Editing a minibinder against a HamA C-terminal domain-containing protein

The starting design is a 64-residue minibinder that lays two helices across a largely helical surface of its target, the anti-bacteriophage protein A/HamA C-terminal domain-containing protein. Every structure and binding outcome here is a computed prediction, and none has been measured at the bench.

Target sequence: MFSEDWSKHIKIDRKLILDQLNQHFLEWDDKLTLRFFTIKPSGTQIIFNGLNSVLHTSLPHYIYGEDDIKRNGEMWAGLNANGKFGLKNPKTDGKYGELLLFVLVESILGCKMVAHKIKSLTNIRDQIKGGDGIFIGDYQFKSEKYPAYLIGESKVTTTLTKALKEALISIERFHSAYFVNDFLDDELIVAKEFLSVTNTNLDELYDRLTPSSKIFKHQSLVHPILLMYSTSNFEKLQKDSASMEILENAISESINGKEKEYLNKINKELDNYSEIKKVYLDFFILPCKSVDEFRDLMYKKIHGVPYLYNVKENKVN

Starting binder: DEEPLTRQNRATIAGVSFFLPYQIRRGVNLSDYAGEILAFIDSQPNSGARRILRELFALFRRRQ

Computed backbone of the complex, before any changes:
């Protein structure tokens, strides 16, 4: 019995990300959902300031469980969250994409993050600080809603093709390992630390993530997938546009009519897999001018200084 | 007379510099949280970070 509305446990401001993105299309094919976004221009420039401010605002809820925030206060979470993000090299750190996916899933799909995906069994507490999310809720596909558990996957890399291939390989590995290991027992430990126990149906949470339970078997499995990548496609439009409106129209026109092209690309890659085709895949496609710039600017926002690579690299000023 | 800032100290300062104005825009009266904020600042081991954070907190309170 699915009695809890998990969207009511979402504590981030779900409207903020919608103010930073233009959605160009939403397409369905079989069990696929394809959502195509671009970053809203600031004047005649496509920059990361607005998007990265939304991520910064949401960071405490990505870092801390809701029970910790309720117990210690929102002021405590906000004052401490930056220090918990870590100082890892932005080029090799997946947490930027994972944070963006967290915001997209909670804001757009209305499904609550309850755990992080565990990448190692040796230190569970380090894994709570990062990793793609595990969510639960009512997933909407076309006009229907399904009780669902959702396993996030994010790729922030140089091309769409690379992002897509890497994401599907990672999802295939999850499906291969999922029923062999006690994966969800570790995730239940993490989820307990993330939720308020006084206002949450923990029995439902455990049953929704326990493969042998009746409730688990009545859920849909969904993979929300962020594919963020670098493209030069918008640079000419940016240079040629005299106003924000002209730029937005030019971007929209450059994307119009390409829905089938993207669906065909995804379907061609999915033909290499059998089990992934049986579950819902919800793609968030986000081209930008540079994924390196996205991560470097977010690092600077979180840490107050740019990341210093080799002495040969120019400073961001 | 002050310790140099570490990268961790800079992250803390950046976080507070974003977070407190964000709370003011949400209508939070920072004076209602002054004890908690000052305790957080005083818990920072780096003396330069404590000074900067005290100055930022005073600035944000004055602007509110």
């Amino acid at each position: 019995m699915f009695s809890e509305d998990w969207s009511k446990h979402i504590k981030i401001d779900r409207k903020l990300i919608l103010d930073q993105l233009n959605q160009h299309f939403l397409e369905w094919d079989d069990k696929l959902t394809l959502r195509f976004f671009t970053i809203k221009p600031s004047g005649t420039q496509i920059i990361f300031n607005g998007l990265n401010s939304v991520l910064h605002t949401s960071l405490p809820h990505y870092i801390y469980g809701e029970d910790d925030i309720k117990r210690n206060g929102e002021m405590w979470a906000g004052l401490n969250a930056n220090g918990k993000f870590g100082l890892k090299n932005p080029k090799t750190d997946g947490k930027y994409g994972e944070l963006l996916l967290f915001v997209l899933v909670e804001s757009i799909l209305g499904c609550k993050m309850v755990a992080h995906k565990i990448k190692s069994l040796t230190n569970i507490r380090d894994q709570i600080k990062g990793g793609d999310g595990i969510f639960i809720g009512d997933y909407q596909f076309k006009s229907e809603k399904y009780p669902a558990y959702l396993i996030g996957e994010s790729k922030v890399t140089t091309t769409l093709t690379k992002a897509l291939k890497e994401a599907l390989i990672s999802i295939e590995r999850f499906h291969s390992a999922y029923f062999v290991n006690d994966f969800l027992d570790d995730e239940l430990i993490v989820a307990k630390e993330f939720l308020s126990v006084t206002n949450t149906n923990l029995d439902e949470l455990y049953d929704r993530l326990t493969p042998s339970s009746k409730i688990f078997k009545h859920q849909s499995l969904v993979h929300p997938i962020l594919l963020m990548y670098s493209t030069s496609n918008f640079e000419k439009l940016q240079k040629d546009s005299a106003s924000m409106e002209i730029l937005e129209n030019a971007i929209s026109e450059s994307i119009n009519g390409k829905e089938k092209e993207y669906l065909n690309k995804i379907n061609k890659e999915l033909d290499n897999y059998s089990e992934i085709k049986k579950v819902y895949l919800d793609f968030f496609i986000l081209p930008c001018k540079s994924v390196d710039e996205f991560r470097d600017l977010m690092y600077k926002k979180i840490h107050g200084v740019p990341y210093l690579y080799n002495v040969k690299e120019n400073k961001v000023n | 007379d002050e310790e140099p800032l570490t990268r961790q100290n800079r992250a803390t300062i950046a976080g507070v510099s974003f977070f407190l104005p964000y709370q003011i825009r949400r209508g939070v009266n920072l004076s209602d949280y002054a004890g908690e904020i000052l305790a957080f600042i005083d818990s920072q081991p780096n003396s330069g970070a404590r000074r900067i954070l005290r100055e930022l907190f005073a600035l944000f309170r004055r602007r509110q």

Near the beginning of the binder's first helix, Ala11 rests on target His303 and hydrogen bonds through its backbone to target Asn82 and His303. Further along, Phe18 lies against target His56 and Thr57, and Arg26 forms a salt bridge with target Glu74. Binder residues from both helices (Phe19, Leu20, Tyr33, Glu36 and Ile37) gather around target Met75, while binder Phe40 covers target Leu79 and Asn80. Edits always refer to the binder, and each variant is built on the current lead, initially this design.

Following F18M, the modelled complex shows about the same binding. Methionine gives up the ring's contacts with target His56 and Thr57 and meets target Gly304 instead. The binder shifts, gaining a salt bridge from its Arg7 to target Glu313 but losing the backbone hydrogen bonds of its Ala11. These changes may offset one another, and Phe18 stays.

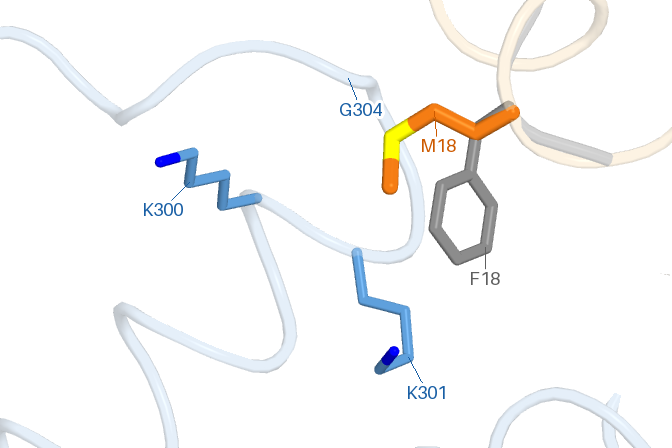
F18M near target Lys300, Lys301 and Gly304 (blue), with the old binder laid onto the new pose, the old side chain gray and the new one orange. Each close-up shows one of several predicted models, with close polar atoms joined by dashes; a bond that most other predictions lack is treated as absent in the text.

The F18N variant will presumably bind on par with the current lead. Asparagine trades aromatic packing for a hydrogen bond to the backbone of target Lys301, which suggests that this site accepts either chemistry. The edit is not kept.

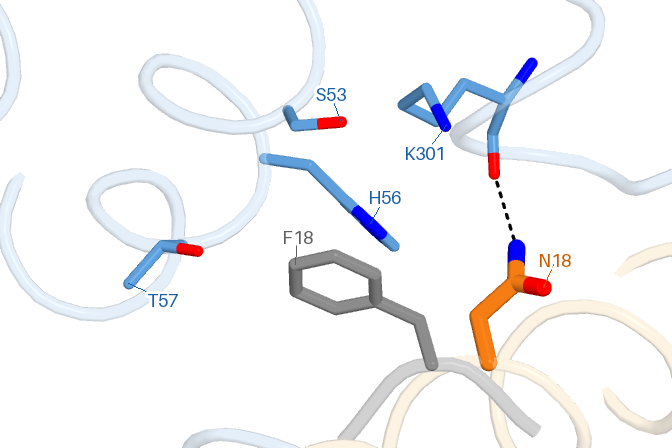
F18N beside target Ser53, His56, Thr57 and Lys301.

For the S31D variant, we'd expect stronger binding than the current lead's. Neither serine nor aspartate at this position in the second helix touches the target consistently, so the contacts don't explain the gain. S31D is carried forward.

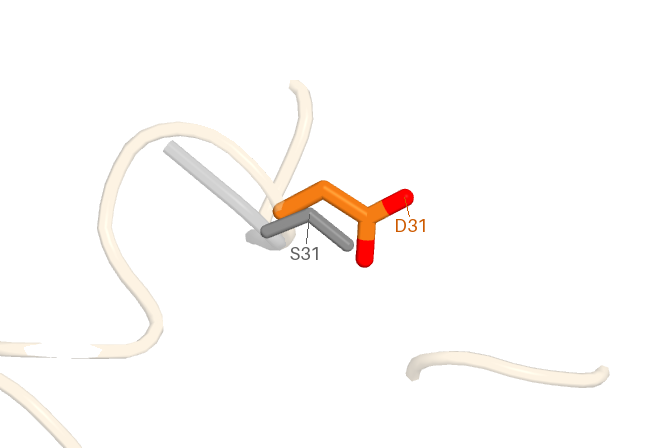
S31D, with no target residue close enough to be drawn.

If the binder is given F18T and E36F, it will likely bind far worse. The variant cannot be placed reliably on the target. In the current lead, Phe18 lies against target Ser53, His56, Thr57 and Lys301, while Glu36 leans on target Met75 and hydrogen bonds to the backbone of target Trp76. Threonine offers less surface and a phenyl ring cannot make that bond, so either edit could contribute. Both are dropped.

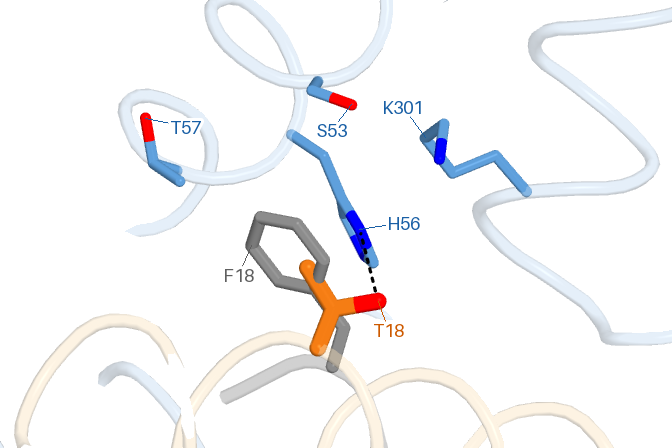
F18T with target Ser53, His56, Thr57 and Lys301.

With A11G and F18Y, predicted binding goes down. Tyr18 keeps the packing against target His56 and Thr57 and adds hydrogen bonds to target Thr57 and the Ser53 backbone. Gly11 retains its backbone bonds but no longer rests on target His303. Losing alanine's methyl group and helix preference may outweigh the new bonds, though the pair doesn't separate the effects. Neither is kept.

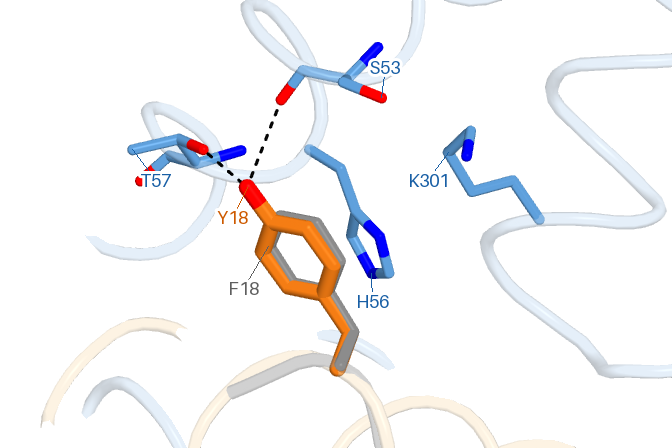
F18Y next to target Ser53, His56, Thr57 and Lys301.

Following Q8E and G15L, computed binding is severely impaired, and no dependable binding mode emerges. Binder Gln8 and Gly15 only graze target Gly83 and Asn82, respectively, in the current lead. Glycine may be what lets the helix approach so closely, leaving no room for leucine, but the new negative charge could also matter. The pair is discarded.

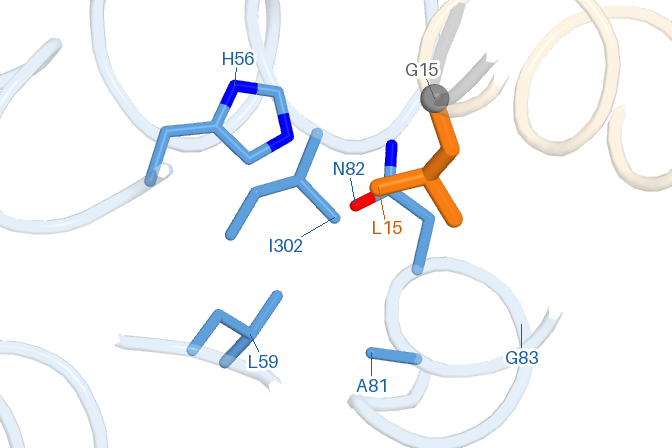
G15L laid onto the earlier design's pose, near target His56, Asn82, Gly83 and Ile302.

The E36D variant will presumably bind much more weakly than the current lead. Aspartate keeps the charge but holds neither target Met75 nor the backbone of target Trp76. Being a methylene shorter, it probably lacks the reach. Glu36 stays.

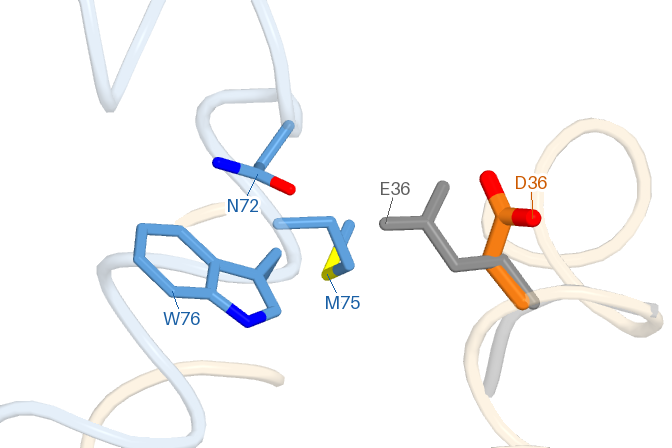
E36D beside target Asn72, Met75 and Trp76.

For E36N, we'd expect far weaker binding than the current lead's. No reliable arrangement replaces the one in which glutamate holds target Met75 and Trp76. Asparagine is as short as aspartate and also uncharged, which fits a need for a hydrogen bond acceptor at glutamate's length. The edit is dropped.

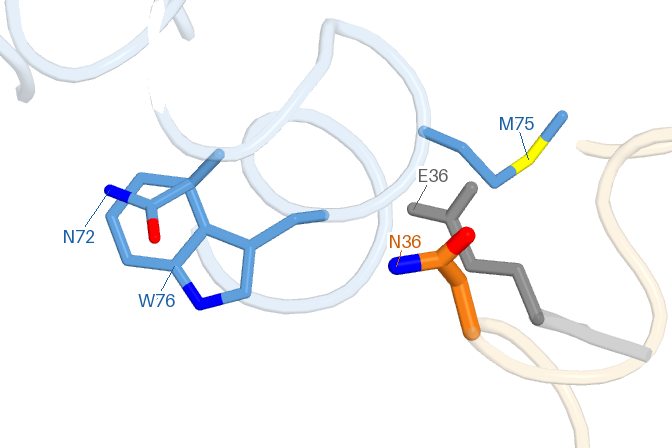
E36N with target Asn72, Met75 and Trp76.

Given T6Q, the binder will likely bind the target better. This loop residue merely goes from brushing target Val316 to brushing target Glu313. Nearby, however, binder Arg7 and Arg10 gain contacts with target Asn310, and Arg10 forms a salt bridge with target Glu313, while binder Ala11 lets go of target His303. The benefit may be indirect, through better engagement of the target's C-terminal stretch. T6Q joins S31D.

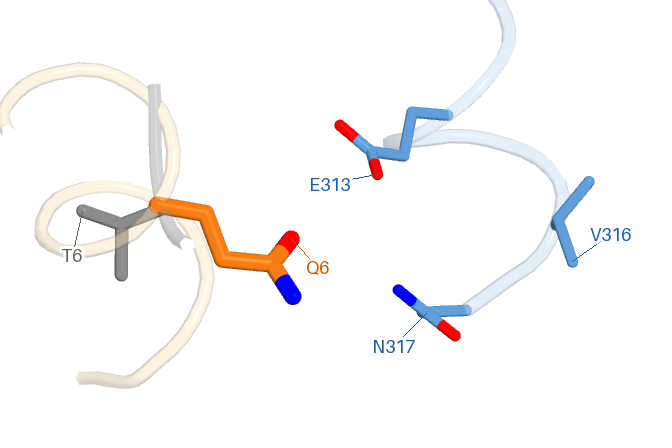
T6Q near target Glu313, Val316 and Asn317.

With R10Y and F19Y, the predicted direction of binding is upward. Tyr10 stays against target Val305 but gives up arginine's contacts with target Tyr309, Asn310 and Glu313. Tyr19 remains on target Met75 and Gly78, leaves Leu79, and adds a hydrogen bond to the backbone of target Glu74, presumably through its new hydroxyl. Binder Ala11 also regains target His303, and binder Leu20 meets target Met75. Both edits are kept, with no way to divide the credit.

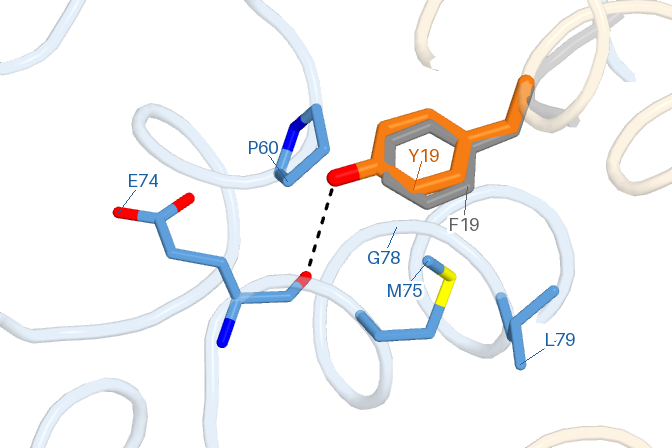
F19Y among target Pro60, Glu74, Met75, Gly78 and Leu79.

Following Y10W and F40I, the modelled complex shows greatly impaired binding. Trp10 lies on target Val305 as tyrosine does, and Ile40 keeps target Leu79 but loses Asn80. Other binder residues close around target Leu79, while binder Leu20 leaves target Met75. A poorer fit at either site is plausible, but these modest changes hardly explain so large a drop. The current lead stands.

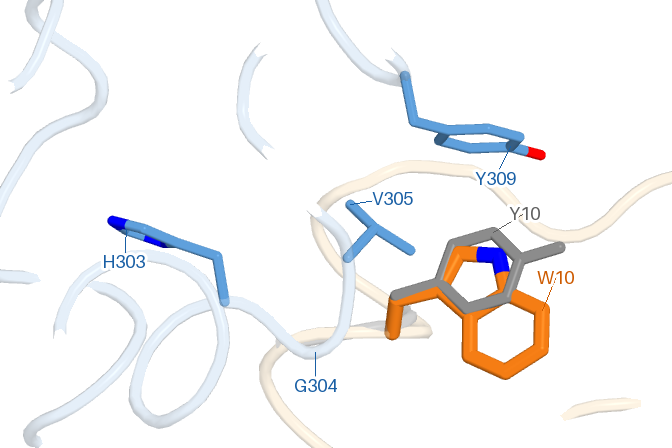
Y10W beside target His303, Gly304, Val305 and Tyr309.

The variant with L5S and A11V will presumably bind far more weakly, and it finds no convincing position on the target. Binder Leu5 sits in a loop with no lasting target contact, whereas Ala11 is held backbone to backbone with target His303. A branched valine could crowd that spot, although a loop effect from Ser5 can't be excluded. Neither edit is retained.

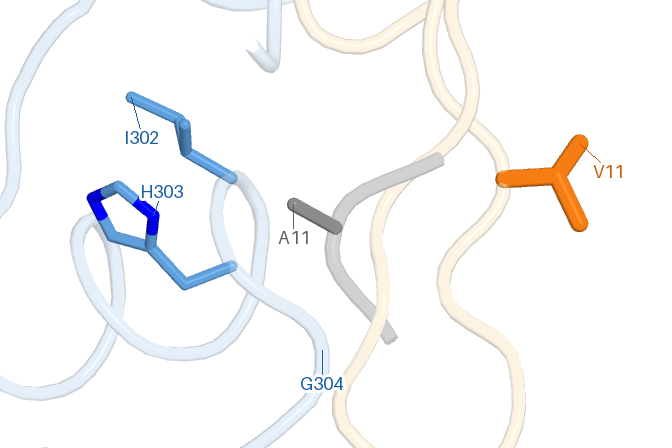
A11V laid onto the earlier design's pose, next to target Ile302, His303 and Gly304.

For N9D with Q23M, we'd expect stronger binding than the current lead's. Both lie in the first helix, where position 9 has no persistent target contact before or after. Gln23 only skims target Met75, but Met23 settles against it, plausibly extending the hydrophobic cluster. Binder Arg7 also gains a hydrogen bond to the backbone of target Tyr307, and the salt bridge from binder Arg26 to target Glu74 returns. Neither edit is tested alone, and both go forward.

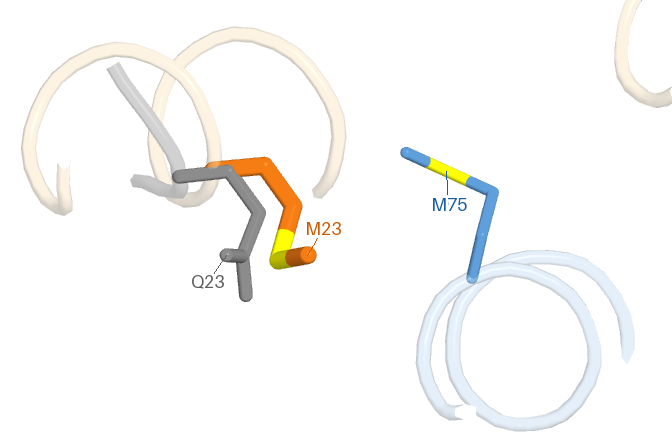
Q23M beside target Met75.

If the binder is given G15Q, it will likely bind much worse. Where glycine just brushes target Asn82, glutamine hydrogen bonds to target His56, Asn82 and the Gly78 backbone and presses against Leu79. Yet binder Ala11 loses its bond to target Asn82, and binder Arg7 its bond to target Tyr307. As may happen with leucine, the added bulk seems to disturb how the helix sits. Gly15 stays.

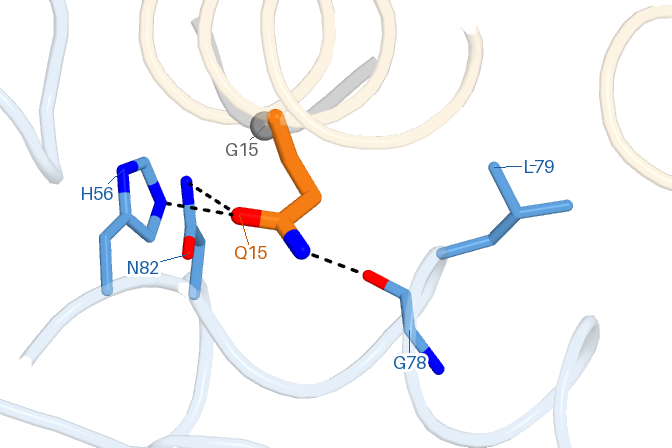
G15Q among target His56, Gly78, Leu79 and Asn82.

With R26W, predicted binding moves downward. Arginine's salt bridge to target Glu74 gives way to a glancing contact with target Asp13. The neutral indole apparently finds too little packing to repay the lost charge pair, so Arg26 remains.

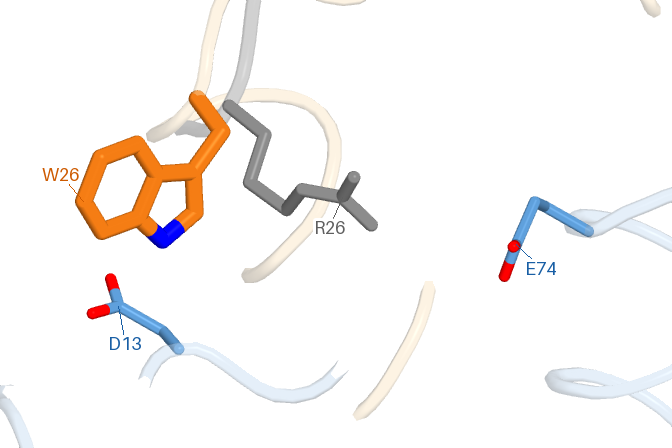
R26W near target Asp13 and Glu74.

The best design overall carries T6Q, N9D, R10Y, F19Y, Q23M and S31D, and is predicted to bind far better than the start, with a confidently modelled interface.

Final binder: DEEPLQRQDYATIAGVSFYLPYMIRRGVNLDDYAGEILAFIDSQPNSGARRILRELFALFRRRQ

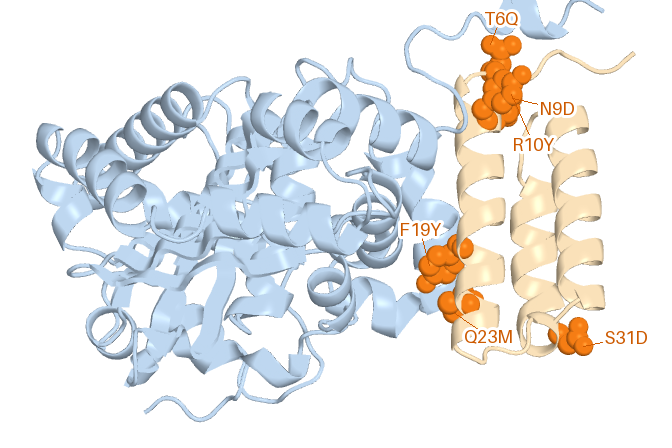
The final complex, with the target pale blue, the binder pale orange and the side chains that differ from the start as orange spheres.

The predictions favor a binder that surrounds target Met75 with nonpolar surface, here Leu20, Met23, Tyr33 and Ile37, flanked by Tyr19 on target Gly78 and Phe40 on target Leu79 and Asn80. Tyr19's hydrogen bond is absent from the final model, so it shouldn't be relied on. Toward the target's C-terminus, binder Tyr10 covers Val305, Tyr309 and Val311, while binder Arg7 hydrogen bonds to target Tyr299 and the backbone of the nearby target loop. Binder position 18 is more tolerant, accepting methionine or asparagine in place of phenylalanine.

They also favor glutamate at binder position 36 to reach the backbone of target Trp76, arginine at 26 opposite target Glu74, and the small Ala11 and Gly15 where the first helix runs close to the target. What they argue against is shortening Glu36, giving up that salt bridge, or adding bulk at position 15, even when the larger side chain makes new contacts.